# Designing a minibinder for a UPAR/Ly6 domain-containing protein

The target is a UPAR/Ly6 domain-containing protein from Episquamata.

Target sequence: MKTFLAYGILMLLSPTIANAVWCFQCELPHGKRPCPEKREFCWATKEAACFTMNLYFANKIIFSEVGCIQECYNERGQGSIMSDEVICCSTDYCNQ

Starting binder: RKYSRSAARKAIFAEKLAEYYRERRKGGESYEEAEAFVRKALEEFEFFYLRFDDYIRYRRYRQ

Here is the predicted structure of the unmutated complex.
Amino acid sequence: MKTFLAYGILMLLSPTIANAVWCFQCELPHGKRPCPEKREFCWATKEAACFTMNLYFANKIIFSEVGCIQECYNERGQGSIMSDEVICCSTDYCNQ
Amino acid sequence: RKYSRSAARKAIFAEKLAEYYRERRKGGESYEEAEAFVRKALEEFEFFYLRFDDYIRYRRYRQ
């Protein structure tokens, strides 16, 4: 019987769990916060992060999405009329 | 094709496109100038739509 060993292993894994973060997960018409009344969340682990994606038309946000994503990179794309960006962060609820 | 997110983005884009077309014509742009703006905006929307879809589809976190 190895119940006490299992507890010991779980305690050793605590730093890994502590590195995980909760993120908001929703679509935001016109980029307007907060997420709808029935908010959804996602759990980011294994080098995943919270993201915010903004879509711009004529330098104004027309749509945003927030959530969890693996291998998150800060990015920008620029056209003459439209642009986008991805913003990454790794603290609890940072993509509010 | 991605339906739920795609539908919302397309609807908001279409609303903004129509708004800016009207403002440009009201501001004195010819039909040709305003049409060129519309064509460019549609081209860019397709590009950014595909780019965002690729980013999320291939990197979506699973729990």

All structures here are predicted, and the binding outcomes are computed from them rather than measured.

## The hydrophobic centre and the first helix

The first variant makes the swap F45→L in the binder's second helix, where the phenylalanine rests against target M82. Its predicted binding is looser than that of the starting design, which remains the reference, meaning the best design so far. L45 still reaches M82, but binder F13 loses target F57 and M82, and binder I12 loses target I62. The larger ring probably helps hold this hydrophobic cluster together.

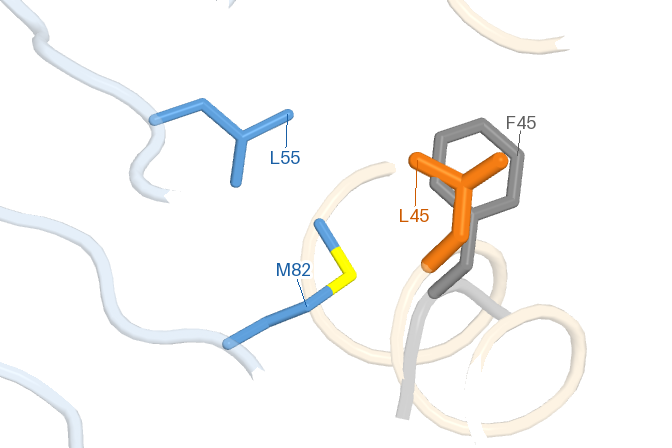
F45→L beside target L55 and M82, with the old side chain in gray, the new one in orange and target residues in blue. Only one of the repeated predictions is pictured each time, with dashes for its possible hydrogen bonds; the text counts only contacts that most of the models share.

F52→L replaces a ring farther along that helix, lying against target M53 and E65. The predicted binding call is a gain, and the swap enters the reference. L52 keeps M53 and trades E65 for target D84, while binder R9 forms a salt bridge with E65. Removing the ring may free that carboxylate to pair with the arginine.

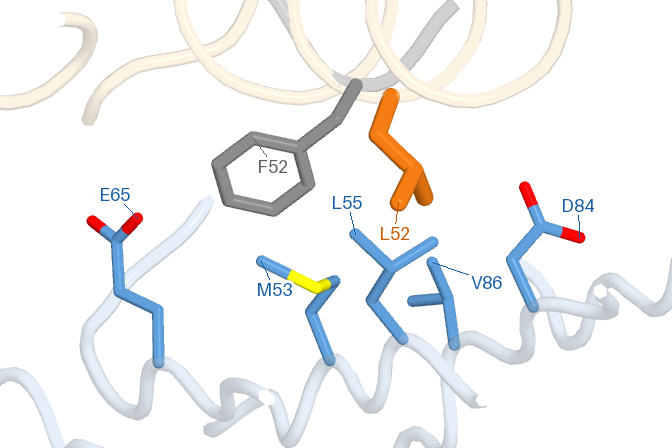
F52→L among target M53, L55, E65, D84 and V86.

R5→T + K16→E + Y20→T alters the binder's N-terminal loop and first helix. R5 pairs with target E27, K16 lies on target F57 and I62, and Y20 meets target F57 and A58. With these swaps in place, predicted binding rises, and all three join L52 in the reference. E16 keeps the lysine's contacts, adds target H30 and forms a salt bridge with target K60, while both threonines touch less than their predecessors. The new charge pair is a plausible cause, though no swap is tested alone.

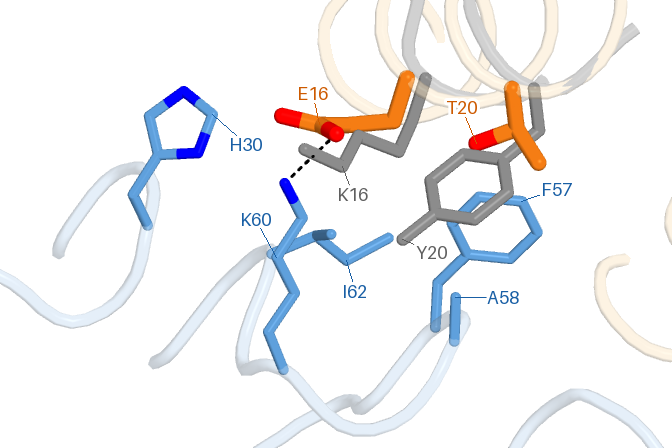
K16→E and Y20→T near target H30, F57, A58, K60 and I62.

## Charged positions along the second helix

In R1→Y + L17→W + R51→E, binder R1 has no lasting contact and L17 touches target F57. Binder R51 forms salt bridges with target E75 and D84 and a hydrogen bond to the target's R76 backbone. The prediction is a large setback, with no reliable bound arrangement. A glutamate would probably repel the two acids, although the bulky tryptophan may also contribute.

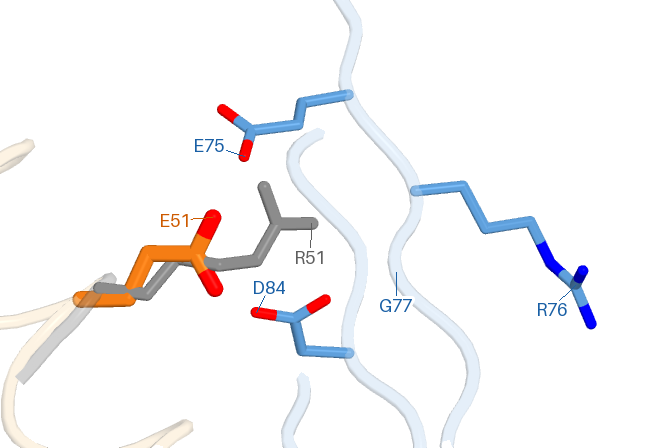
R51→E beside target E75, R76, G77 and D84.

K40→Y replaces a second-helix lysine that lies along target I81. This variant is predicted to be a looser binder than the reference. The tyrosine only grazes I81, suggesting that lysine's flexible hydrocarbon stem fits there better than a rigid ring.

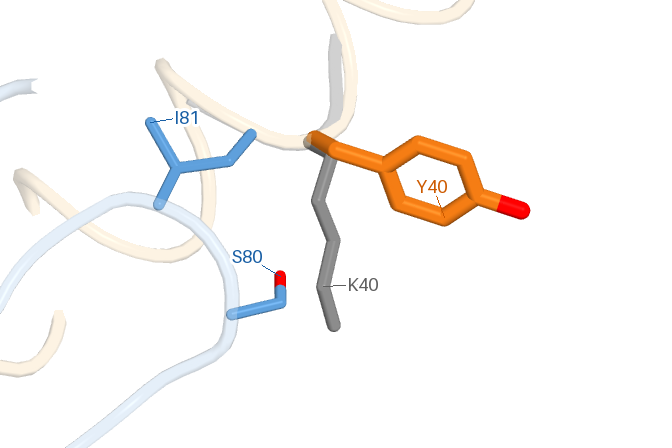
K40→Y next to target S80 and I81.

S4→K + T5→K + R51→N changes the arginine that bridges target E75 and D84, plus two loop residues, of which only T5 brushes the target, at E27. The computed call is a large loss. K5 gains a salt bridge to target E65, but neither K4 nor N51 holds a contact. Asparagine is neutral and probably too short to replace the arginine.

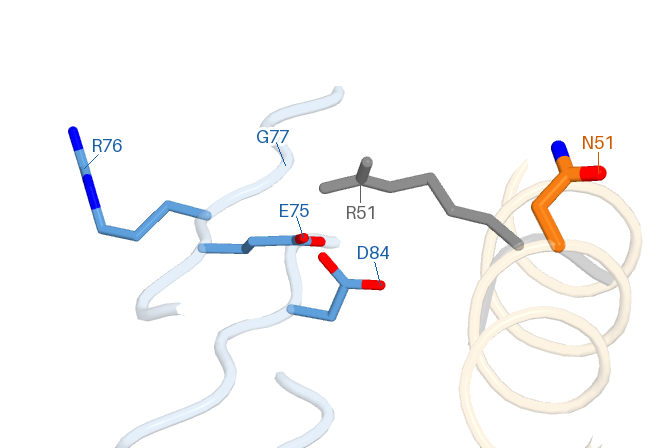
R51→N with target E75, R76, G77 and D84.

In K2→W + E44→Y + R60→K, binder K2 has no stable partner and R60 only skims target E65. Binder E44 sits against the target's G79–I81 loop, hydrogen bonding to the backbone of S80, I81 and M82 and to the S80 side chain. With these swaps, modelled binding falls sharply and the binder cannot be placed with confidence. The likeliest cause is that tyrosine cannot accept several hydrogen bonds as a carboxylate does.

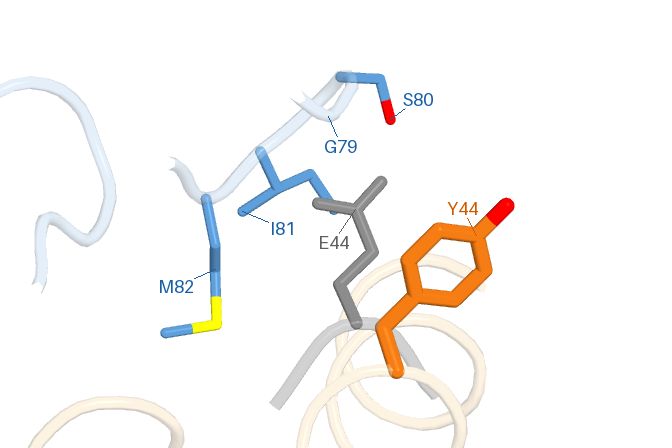
E44→Y overlaid on the reference pose, by target G79, S80, I81 and M82.

R59→S shortens a residue near the end of the second helix that touches target I69 and Y73. The predicted result is a setback. Serine keeps only I69, and distant binder R9 loses its salt bridge to target E27. Arginine's reach may be needed to cover both I69 and Y73.

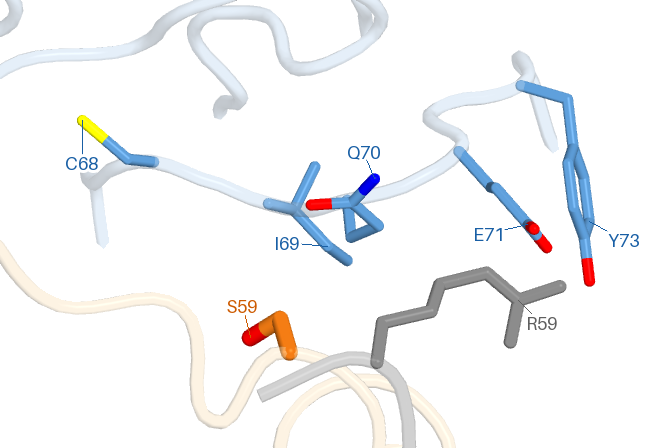
R59→S near target I69, Q70, E71 and Y73.

## The N-terminal loop and the nonpolar contacts

R1→K exchanges one positive residue for another at the binder's tip, which makes no sustained target contact. Modelled binding is on par with the reference, and the swap is not kept. Lysine finds no partner either, which probably explains the tie.

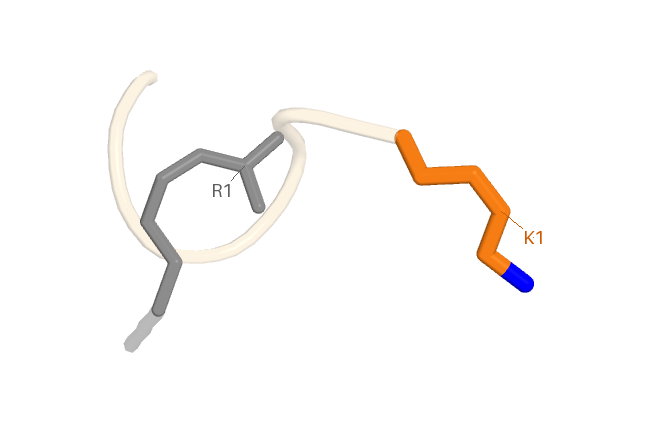
R1→K with the old binder overlaid on the new pose and no target residue close enough to draw.

T20→N + I56→V + Y58→F spans both helices. T20 touches target F57, I56 touches target F51 and M53, and Y58 has no regular partner. The predicted call is a loss. N20 keeps F57 and F58 stays unengaged, but V56 no longer reaches M53. The shorter valine may underfill this hydrophobic patch, though its effect is not isolated.

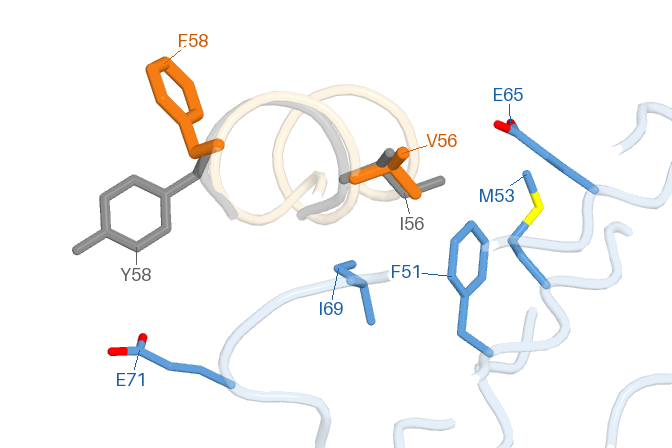
I56→V and Y58→F with target F51, M53, E65, I69 and E71.

R1→Q + S4→T + F45→R changes two unengaged loop residues and the phenylalanine that now rests on target L55 and M82. With all three in place, expected binding drops steeply, and no dependable pose emerges. Burying a charge among nonpolar side chains is the probable cost, at a position already sensitive to leucine.

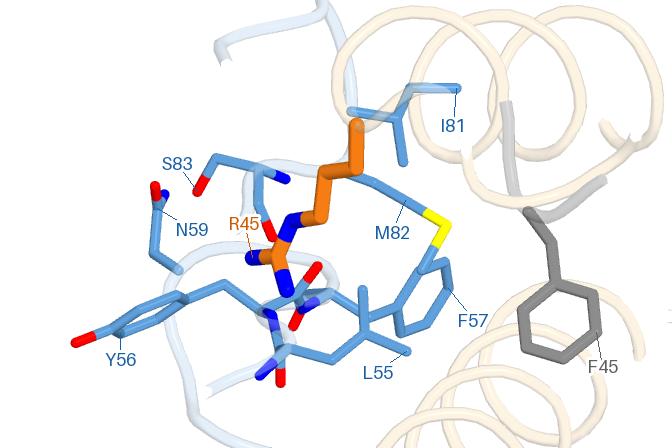
F45→R overlaid on the reference pose, among target L55, F57, I81 and M82.

R1→N + R51→N + I56→K alters the binder's free tip, its link to target E75 and D84, and its contact with target F51 and M53. The computed result is a large setback. N51 merely brushes D84, while K56 leaves the hydrophobic patch to pair with target E65. Binder R9 loses both its salt bridges, perhaps partly through competition from K56. As in the earlier N51 variant, a new charge pair elsewhere does not appear to make up for the losses.

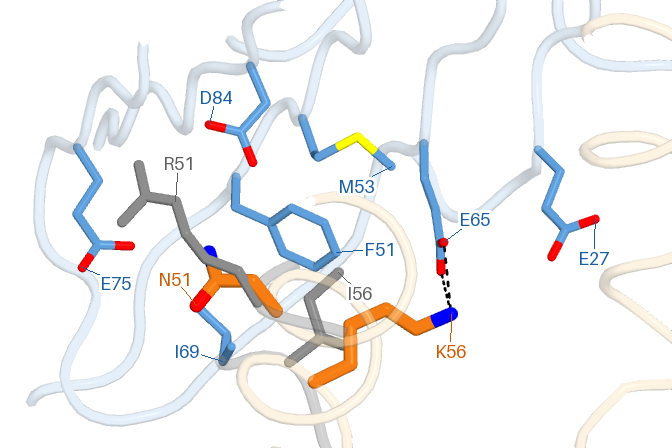
I56→K and R51→N with target F51, M53, E65, E75 and D84.

S4→R puts a long, charged side chain at a loop position with no persistent target contact. The variant is expected to bind about as well as the reference, which keeps S4. The arginine also stays unengaged, so this position seems to lie outside the interface.

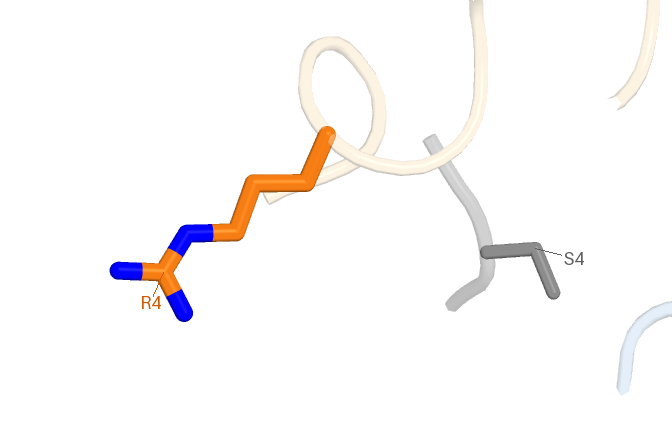
S4→R with the old binder overlaid on the new pose and no target residue within drawing range.

In R9→K + A41→M + L52→Y, binder R9 pairs with target E27 and E65 and leans on F63. Binder A41 touches target I81, and binder L52 meets target M53, L55 and D84. The modelled call is a large loss. Yet K9 keeps the arginine's partners, M41 adds target F57, and Y52 trades L55 and D84 for a hydrogen bond to E65. Meanwhile, binder F13 and E16 lose F57, and binder I12 loses target I62. Extra bulk at 41 or 52 may displace the first helix.

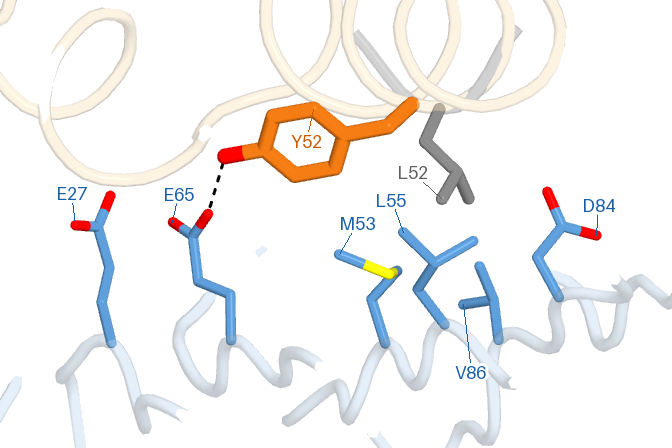
L52→Y among target M53, L55, E65 and D84.

## The target's G77–D84 stretch and I69 patch

E16→S + E44→Y + F48→Y changes the partner of target K60, the glutamate bonded to the target's S80–M82 backbone, and a ring lying across target G77–G79 and M82–D84. With these swaps, predicted binding falls a long way, leaving no trustworthy pose. Losing the E44 hydrogen bonds is again a likely cause, but the missing salt bridge and the added hydroxyl at 48 may also matter.

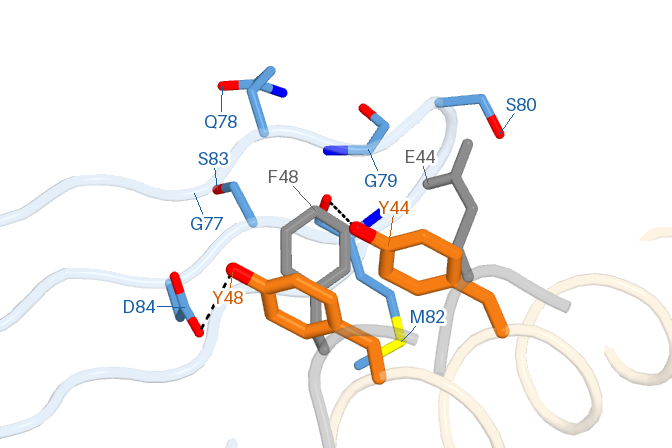
F48→Y and E44→Y along target G77–S80 and M82–D84.

R59→V puts a short, branched residue in place of the arginine on target I69 and Y73. The prediction is a setback. Valine retains only I69, while binder Y55 loses Y73 and binder I56 loses target F51. Like serine, valine may be too short to keep this end of the helix seated.

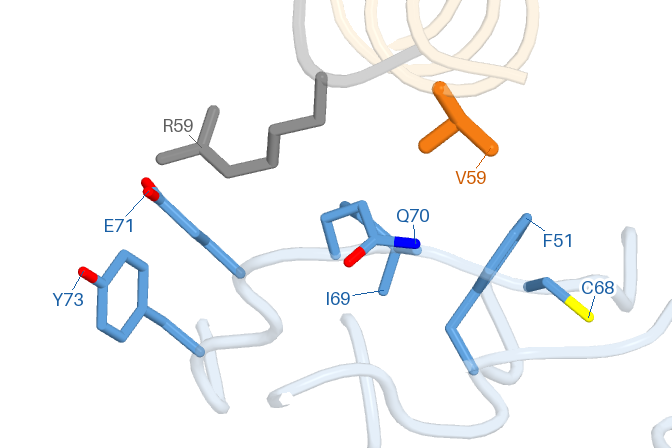
R59→V near target F51, I69, E71 and Y73.

E16→R + E44→R + R62→Q reverses the charges facing target K60 and the target's S80–M82 backbone, and replaces an unengaged residue near the binder's C terminus. The variant is predicted to be a far looser binder than the reference, and its placement is uncertain. R16 would be expected to repel K60, and an arginine side chain at 44 cannot accept hydrogen bonds from backbone amides. Either change could be responsible.

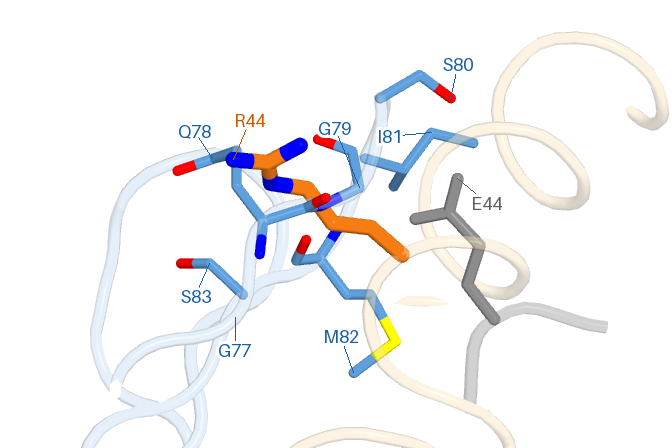
E44→R overlaid on the reference pose, along target G77–S83.

R59→M substitutes a long, neutral side chain for the arginine touching target I69 and Y73. The predicted call is a large loss. Methionine contacts target I69 and E71, but neither it nor binder Y55 holds Y73, and binder R9 loses both salt bridges. Length alone seems insufficient, since all three replacements at 59 give up both Y73 and the positive charge. The local contacts do not explain why methionine costs the most.

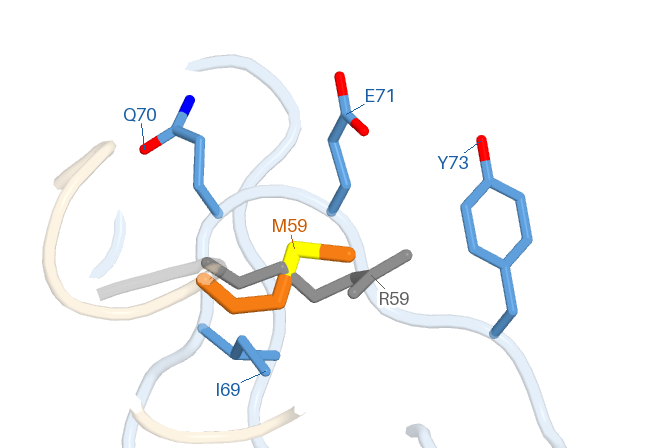
R59→M beside target I69, Q70, E71 and Y73.

K2→G + A41→E + F48→Y changes a free loop residue, the alanine against target I81, and the ring over target G77–G79 and M82–D84. With these in place, computed binding falls heavily, and no convincing complex forms. A carboxylate beside I81 is probably unfavorable, and the hydroxyl at 48 may lack room, but these effects cannot be separated.

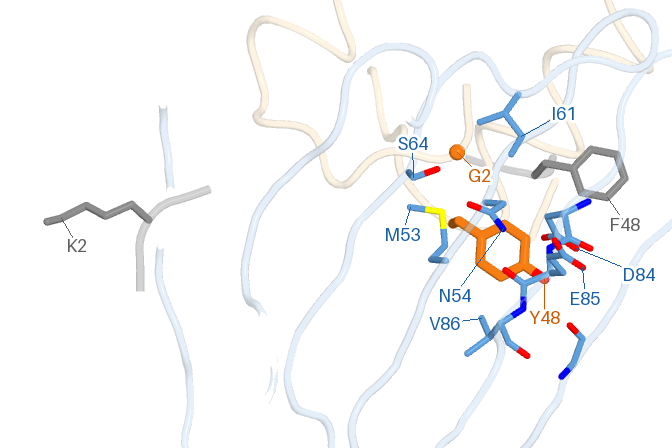
F48→Y and K2→G overlaid on the reference pose, with target residues including M53, E75, D84 and V86.

## The whole interface

The best design by prediction carries R5→T + K16→E + Y20→T + F52→L, and its interface is modelled with confidence.

Final binder: RKYSTSAARKAIFAEELAETYRERRKGGESYEEAEAFVRKALEEFEFFYLRLDDYIRYRRYRQ

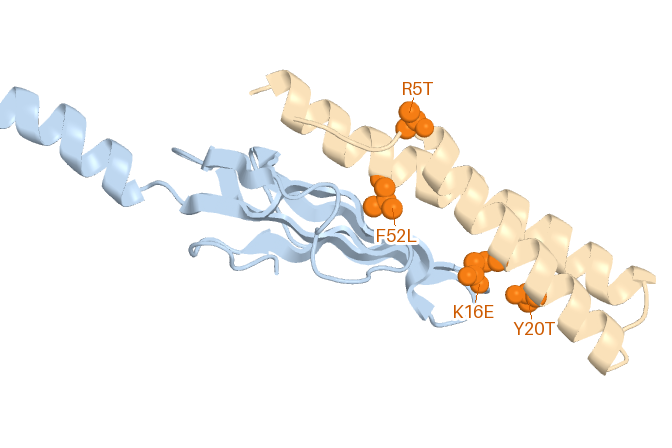
The final complex, with the target in pale blue, the binder in pale orange and side chains that differ from the start as orange spheres.

The predictions favor a binder that covers the target's nonpolar face with closely fitted side chains. Binder I12, F13, L17 and F37 gather around target F57 and I62, while binder F45 covers target L55 and M82. Size preferences are local: phenylalanine outperforms leucine at binder position 45, and the reverse holds at 52. Alanine at 41, phenylalanine at 48 and isoleucine at 56 also look worth keeping, though that evidence comes only from combined swaps.

Around this core, the models favor a carboxylate at binder position 44 for the target's S80–M82 backbone and an arginine at 51 for target E75 and D84. Binder R9 pairs with target E27 and E65, and an acid at 16 complements target K60. Lysine at 40 and arginine at 59 appear to supply useful packing, against target I81 and the target's I69/Y73 patch respectively.

The predictions argue against placing charges at binder positions 41, 45 or 56, reversing matched charges, or accepting a new contact at the expense of the first helix's packing. Binder positions 1 and 4 tolerate the single swaps tried, but offer no predicted gain.